Fitting a Nanobody to the Helical Surface of CzrA

A binder on a helical protein surface must cover nonpolar groups without stranding the polar and charged groups among them, since these give up water when the interface closes. The HTH-type transcriptional repressor CzrA from Lactobacillales posed this problem at a site that mixed aromatic rings and leucines with glutamates, glutamines and basic residues. All structures and binding outcomes described here came from computation, not from measurement.

The target sequence was: MTKQLDTQLSNQTVQMFKILGDQTRFRILYLLETKEWPVNAIAQELKMEQSAVSHQLRKLKEAKLVKSRREGKNILYSQADAHVYDLLHLALEHAQHTQN

The starting nanobody sequence was: QVQLVESGGGLVQAGGSLRLSCAASGNIADLYIMGWYRQTPGSQRELVATILMRDNRPAGNTNYVDSVKGRFTISGDNAKNTVYLQMSSLKPEDTAVYYCNLGQLDVVEFKIYNYWGQGTQVTVSS

Computed backbone of the complex, before any changes:
């Protein structure tokens, strides 16, 4: 049990970092920290095609890193996991610090 | 595009206290990191403390270099884009020029841009 559980936990941890290591997904998560966004607003802010943003949001939602809710005709996305945002913040602090 | 104005430095005796302030203005992102660095002549600039600043939310995580833990406190006023460094139990080795720093991510270029204040002198006499 312990060896199999340790291996499974290790793989899940690596998969989380692989998800966070994508530039587009990282940029989307960064925007979702402070407020909710519809897809078109994210696409406009990132200067990306809306379909490309929708694709990444689907992956993030499947990974339970973002959540969505319906408001009228719009679907609004927001953060779903505060622990992942702690990792994002540490990564940003580290990158900034090593630049300084 | 981002300007930082430090204040609050000066001369103080060992064991004393000072409070530094840094106000940021210009094109500031919703999420950014502010901090304080210090430098003595002939040495590299040293990180002192950082704080996560967020629009419409209280300031977030803080980090400190070990030599100041328990003596210095960084805090933020997100509404004013201002950070403070409360320095207590000051030692002669804290003598340095203290620089405010702001780092923010450009989400289009995916690049961290850093901005620096002009520095404020802190001198701790024995």
């Amino acid at each position: 049990m312990t060896k199999q559980l340790d291996t499974q936990l290790s793989n899940q941890t690596v998969q989380m970092f692989k998800i966070l290591g994508d530039q587009t997904r990282f940029r989307i998560l960064y925007l979702l920290e402070t407020k909710e966004w519809p897809v078109n607003a994210i696409a406009q802010e990132l200067k990306m095609e809306q379909s490309a943003v929708s694709h990444q949001l689907r992956k993030l939602k499947e990974a339970k890193l973002v959540k969505s809710r319906r408001e009228g005709k719009n679907i609004l996305y927001s953060q779903a996991d505060a622990h992942v945002y702690d990792l994002l913040h540490l990564a940003l602090e580290h990158a900034q610090h090593t630049q300084n | 595009q981002v300007q930082l104005v430090e204040s609050g430095g000066g001369l103080v005796q060992a064991g004393g206290s000072l409070r530094l302030s840094c106000a940021a203005s210009g094109n500031i992102a919703d999420l950014y990191i502010m901090g304080w660095y210090r430098q003595t002549p002939g040495s590299q600039r040293e990180l002192v403390a950082t704080i996560l600043m967020r629009d419409n939310r209280p300031a977030g995580n803080t980090n400190y270099v070990d030599s100041v833990k328990g003596r210095f406190t960084i805090s933020g006023d997100n509404a004013k884009n201002t950070v403070y460094l409360q320095m207590s139990s000051l030692k002669p080795e804290d003598t340095a020029v203290y620089y405010c720093n702001l780092g923010q991510l450009d989400v289009v270029e995916f690049k961290i841009y850093n901005y620096w204040g002009q520095g404020t002198q802190v001198t701790v006499s024995s």

Residues were numbered sequentially along each chain, not by an antibody scheme. Each design was made from, and compared with, the best one so far, called the working design.

The first design carried F110S in CDR3, and the model expected binding to fall sharply. The original phenylalanine had packed against target Q23, F26 and R27, whereas the serine variant had no reliable pose. A small hydroxyl side chain probably could not replace a ring that covered both an aromatic neighbor and the carbon stems of polar residues.

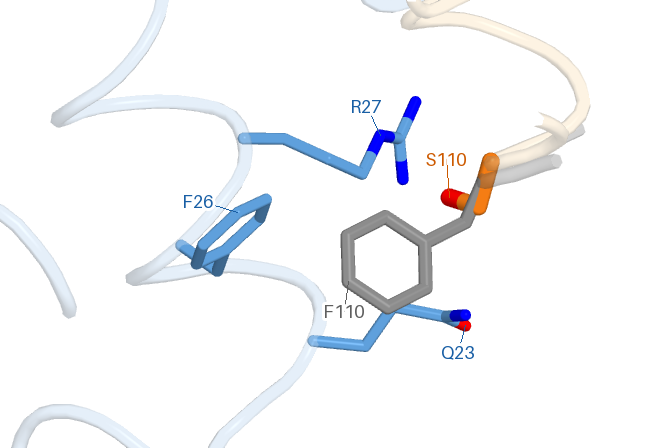
F110S beside target Q23, F26 and R27, with the old side chain in gray, the new one in orange and target residues in blue. The close-ups each come from a single predicted structure, whose polar contacts are dashed; only those that persist from model to model count as bonds in the text.

When L31S was introduced into CDR1, predicted binding was essentially unchanged. The leucine had packed against target Y30 and E33, with a backbone hydrogen bond to Y30. Serine lost the E33 contact but kept both interactions with Y30, suggesting that the leucine's bulk contributed little. The substitution was not retained.

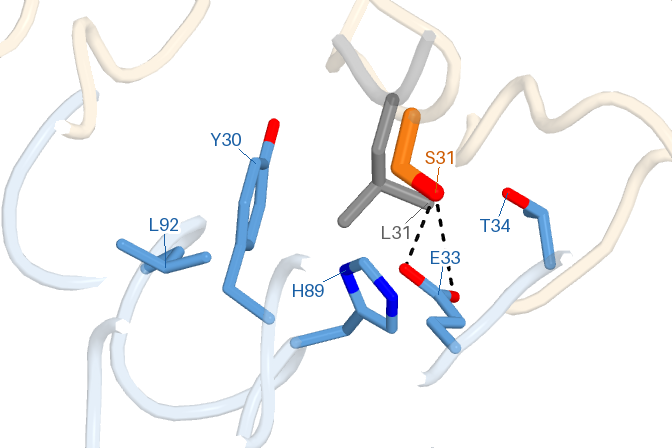
L31S with target Y30, E33, T34, H89 and L92.

For the variant combining F110R and N114D in CDR3, predicted affinity declined steeply. No dependable pose emerged. Arginine would have brought positive charge near target R27, and aspartate altered the amide that had hydrogen-bonded to target N100. Either could have been responsible.

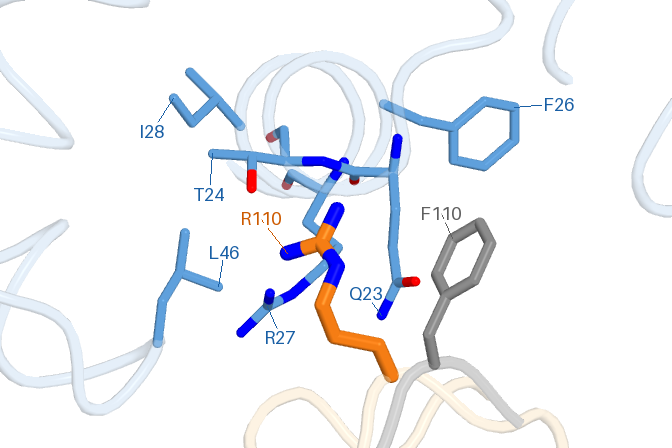
F110R laid onto the earlier design's pose, near target Q23, F26 and R27.

I33K, in CDR1, was a large predicted loss for binding. Isoleucine had rested against target L92, E93 and Q96, its backbone hydrogen-bonded to Q96. Lysine might seem a natural partner for E93, but the model could not place this variant with confidence. The position apparently needed compact nonpolar bulk more than a complementary charge.

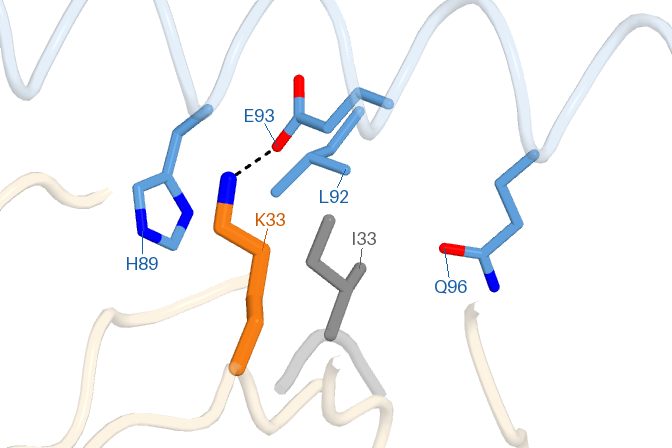
I33K with target H89, L92, E93 and Q96.

With L102H and F110Q in CDR3, the binder was expected to bind far less avidly. Its pose was uncertain. Binder L102 had only grazed target Q96, so losing the ring at 110 was the more obvious explanation, although the histidine could also have disturbed the loop.

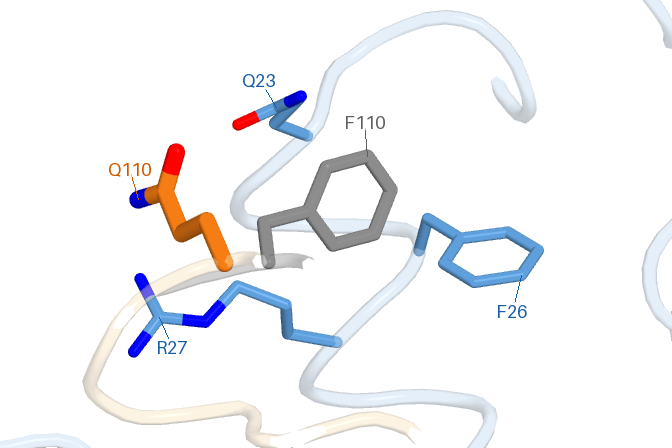
F110Q with target Q23, F26 and R27.

With L105F in CDR3, the target was predicted to be engaged better than before. Leucine had packed against target F26 and Y30; phenylalanine kept these partners and also reached L92. Binder V107 gained packing against target R27 and binder V108 a backbone hydrogen bond to it, while binder I33 lost contact with L92. The larger, flat side chain seemed to fill this hydrophobic patch more completely. This became the working design.

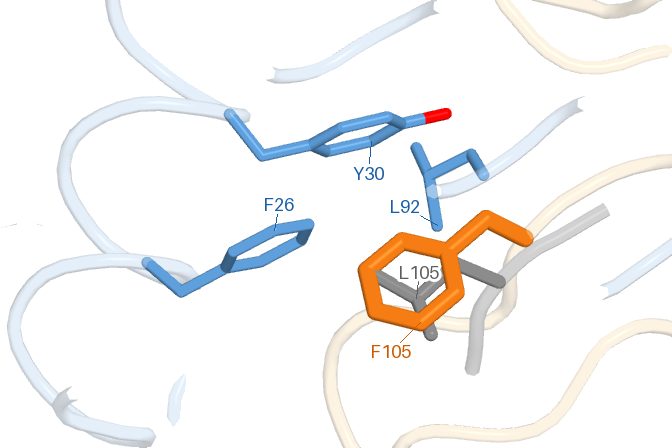
L105F with target F26, Y30 and L92.

For L31I in CDR1 together with V107I in CDR3, the model expected binding to fall. Binder residue 31, which had been packing against target Y30, E33 and T34, now only brushed them. Isoleucine at 107 kept the valine's contacts with target R27, Y30 and L46 and added target L31, but binder V108 lost its backbone bond to R27. Neither substitution could be blamed alone, and both were discarded.

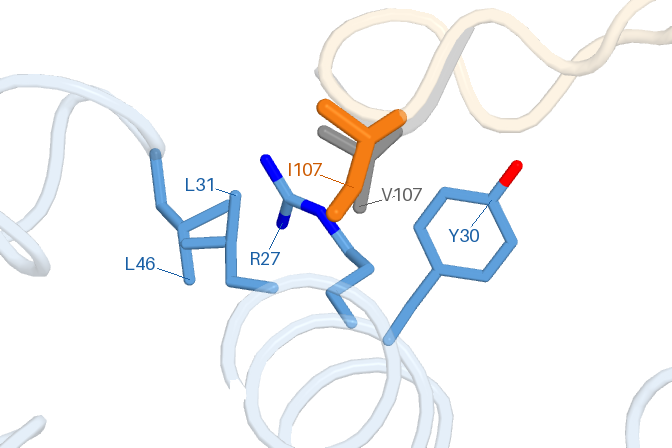
V107I with target R27, Y30, L31 and L46.

When G103N was introduced into CDR3, predicted binding was greatly weakened. Glycine had made only glancing contact with target Q96, yet its replacement left no credible pose. So light a contact did not explain the result. The loop may have needed the small size or backbone freedom of glycine.

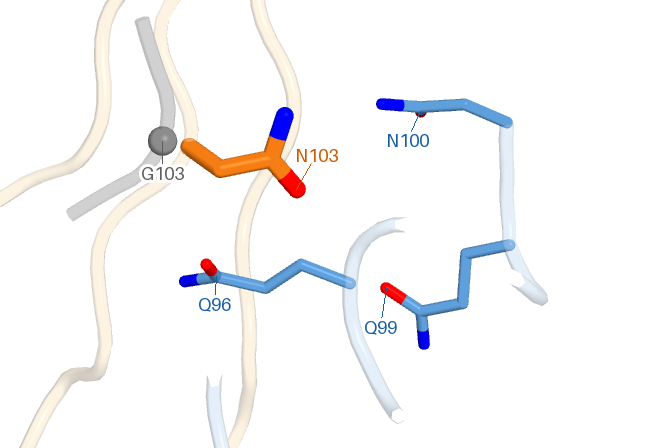
G103N with target Q96, Q99 and N100.

For the F105Y variant, predicted affinity declined sharply. Tyrosine kept the ring's contacts with target F26, Y30 and L92 and added R27. Binder I33 and V107 gained some packing, but binder F110 lost target F26, and the bond from the V108 backbone to target R27 disappeared. The added hydroxyl may have been costly to bury, or may have displaced its neighbors.

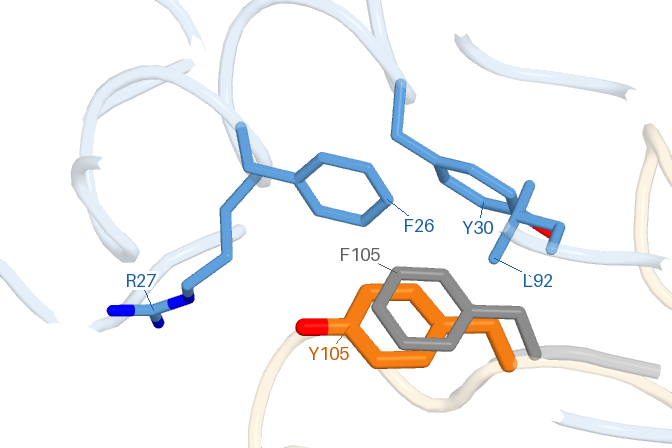
F105Y with target F26, R27, Y30 and L92.

I112L, in CDR3, was a large predicted loss for binding. Isoleucine had packed against target L92, A95 and Q96, whereas leucine reached only the latter two. Binder I33 picked up L92 but lost its backbone bond to Q96, and binder N114 gained a hydrogen bond to target Q99. Because these side chains are isomers, the loss pointed to shape rather than hydrophobicity.

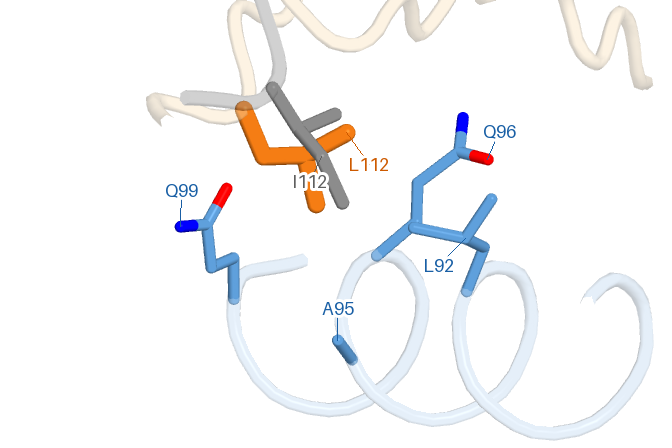
I112L with target L92, A95, Q96 and Q99.

With R57E in CDR2 and F105A in CDR3, the binder was expected to bind much less avidly. No convincing pose was found. Alanine removed the ring that had spanned target F26, Y30 and L92. Glutamate placed a like charge near target E33, which the arginine barely reached in this working design. Lost packing and repulsion were both plausible causes.

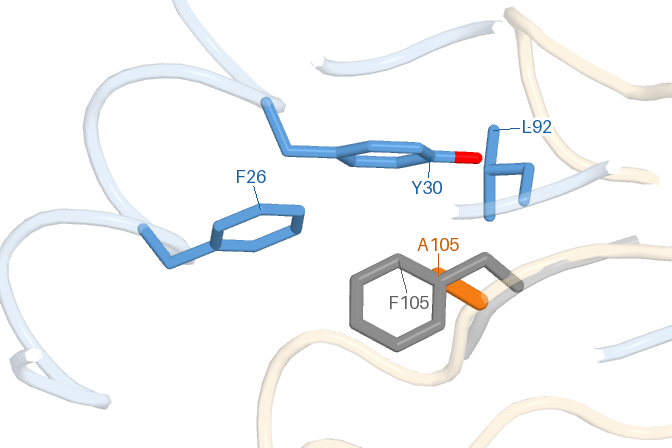
F105A with target F26, Y30 and L92.

With V107T and I112V in CDR3, the target was predicted to be engaged far worse than by the working design. The pose could not be established. Threonine put a hydroxyl where valine had met target R27, Y30 and L46, and valine shortened the side chain lying on target L92, A95 and Q96. Each removed nonpolar surface, but their effects could not be separated.

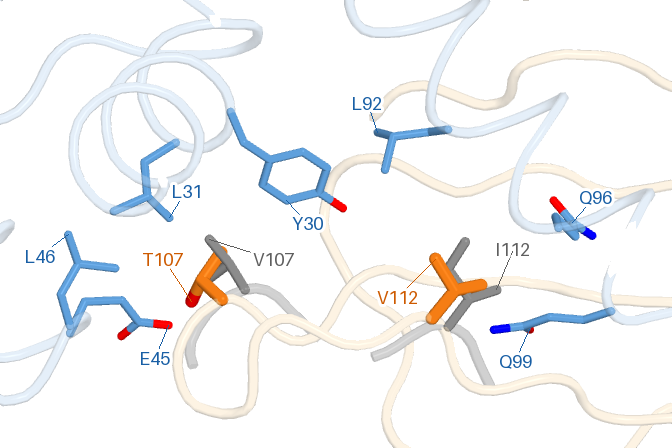
V107T and I112V with target Y30, L31, L46, L92 and Q96.

For F110S, now made alongside F105, the model expected binding to fall steeply. Serine touched target Q23 but lost F26 and R27. The backbone bonds from binder I33 to target Q96 and from binder V108 to target R27 also vanished, and scattered new packing evidently did not compensate. The ring at 105 thus seemed unable to stand in for the one at 110.

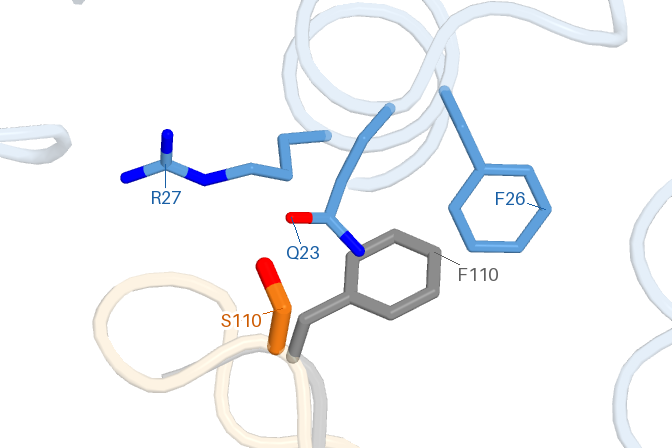
F110S with target Q23, F26 and R27.

When L31I in CDR1 and L52V in CDR2 were introduced together, predicted binding was improved. Isoleucine kept contact with target E33 and T34 but left Y30, while valine packed against target H89 as leucine had. Binder I33 regained target L92, and binder R57 settled against target E33. The two beta-branched residues may have seated the loops better, though neither could be credited alone. Both joined F105 in the working design.

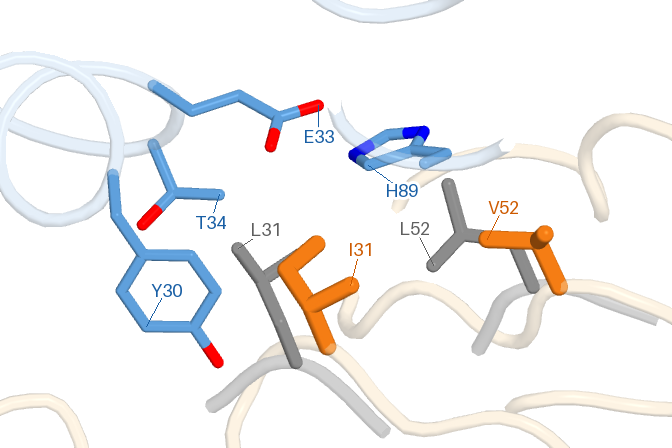
L31I and L52V with target Y30, E33, T34 and H89.

For the variant combining N101F and F110L in CDR3, predicted affinity declined greatly. It had no trustworthy pose. Phenylalanine could not supply the hydrogen bond that binder N101 had made to target Q96, and leucine offered no flat face to target F26 and R27. The pairing left open whether leucine alone could have served at 110.

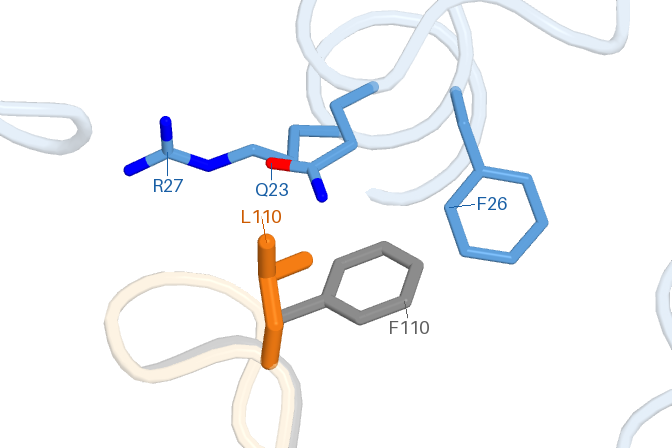
F110L with target Q23, F26 and R27.

V52L with R57S, both in CDR2, was a large predicted loss for binding. Leucine still packed against target H89, but serine gave up the arginine's packing and salt bridge with target E33 and found no steady partner. Binder R54 formed a salt bridge to E33 instead, while binder I33 lost its packing on target L92 and its bond to Q96. The changes spread beyond CDR2 and could not be assigned to one substitution.

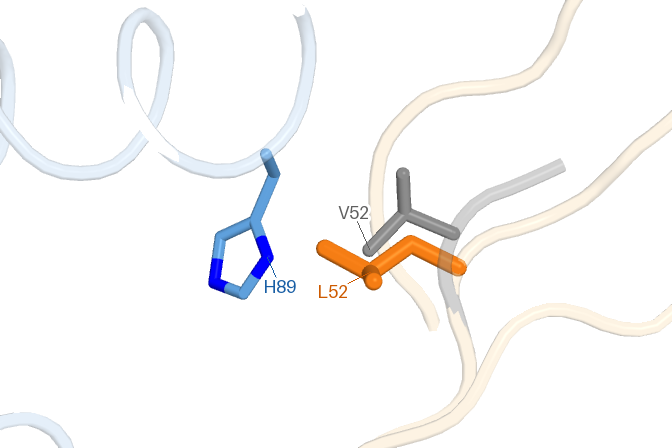
V52L with target H89.

With G103S, the binder was expected to bind far less avidly. As with asparagine, no reliable pose was obtained. That even serine was not tolerated beside target Q96 strengthened the inference that glycine was needed for room or for the conformation of CDR3.

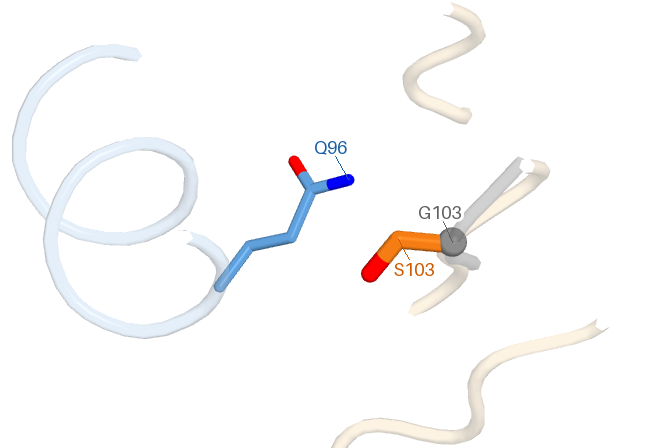
G103S with target Q96.

With R57I in place, the target was predicted to be engaged worse than by the working design. Isoleucine packed against target T34 but abandoned E33. Binder R54 took up a salt bridge to E33, binder I31 reached target Y30, and binder N114 bonded to target Q99. These gains apparently fell short of replacing an arginine that both lay along the glutamate and paired with its charge.

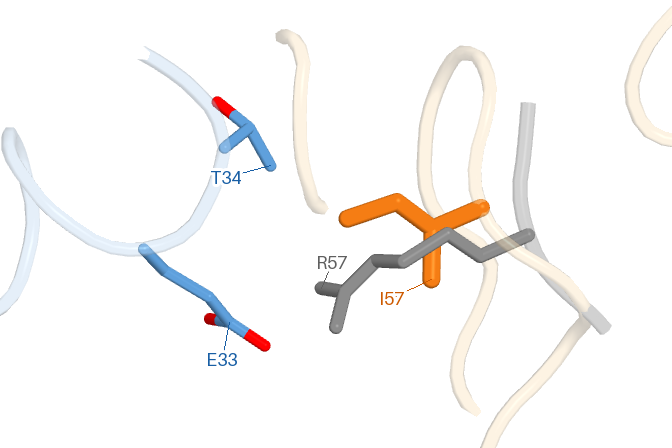
R57I with target E33 and T34.

For I33K, made in the updated working design, the model expected binding to fall sharply. Lysine packed against target E93 and hydrogen-bonded to Q96, but formed no salt bridge and lost L92. In the framework, binder Y37 and L47 also lost their contacts with target N100 and H97, respectively. As before, a flexible charged chain seemed a poor replacement for compact nonpolar packing.

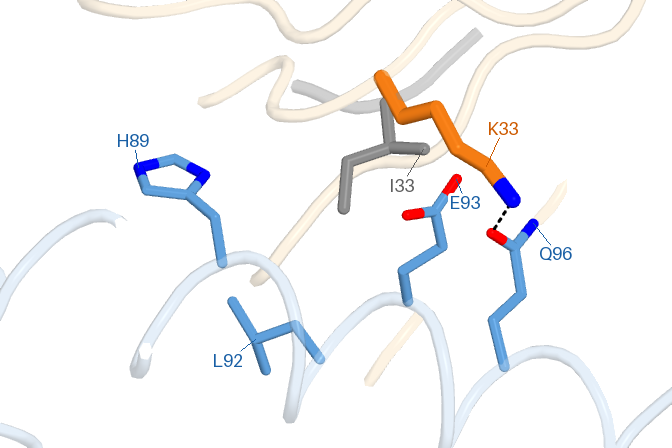
I33K with target H89, L92, E93 and Q96.

The best design overall carried L31I, L52V and L105F. It was predicted to bind far better than the starting nanobody, and its interface was modelled with confidence.

Its sequence was: QVQLVESGGGLVQAGGSLRLSCAASGNIADIYIMGWYRQTPGSQRELVATIVMRDNRPAGNTNYVDSVKGRFTISGDNAKNTVYLQMSSLKPEDTAVYYCNLGQFDVVEFKIYNYWGQGTQVTVSS

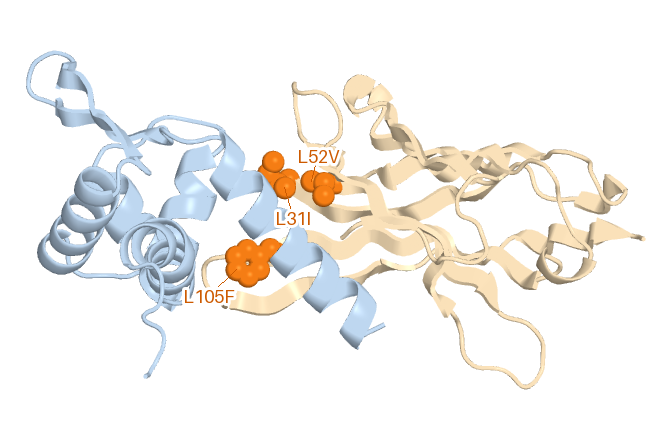
The final complex, with the target in pale blue, the binder in pale orange and side chains differing from the start as orange spheres.

Taken together, the predictions favored a closely fitted nonpolar core: binder F105 against target F26, Y30 and L92, binder F110 against target Q23, F26 and R27, and isoleucines at binder 33 and 112 along the target helix bearing L92 and Q96. They favored glycine at binder 103 and arginine at binder 57, opposite target E33. Binder V107 and V108 bonded to target R27 through their backbones, while binder Y37, T50, N63, N101 and N114 supplied further hydrogen bonds, though none of these residues was tested alone. Binder position 31 tolerated serine in the starting design, and I31 and V52 were favored as a pair. The changes to avoid, according to the predictions, were polar or charged groups in the core, removal of either phenylalanine ring, a side chain at 103, and even the seemingly conservative exchanges to tyrosine at 105 and leucine at 112.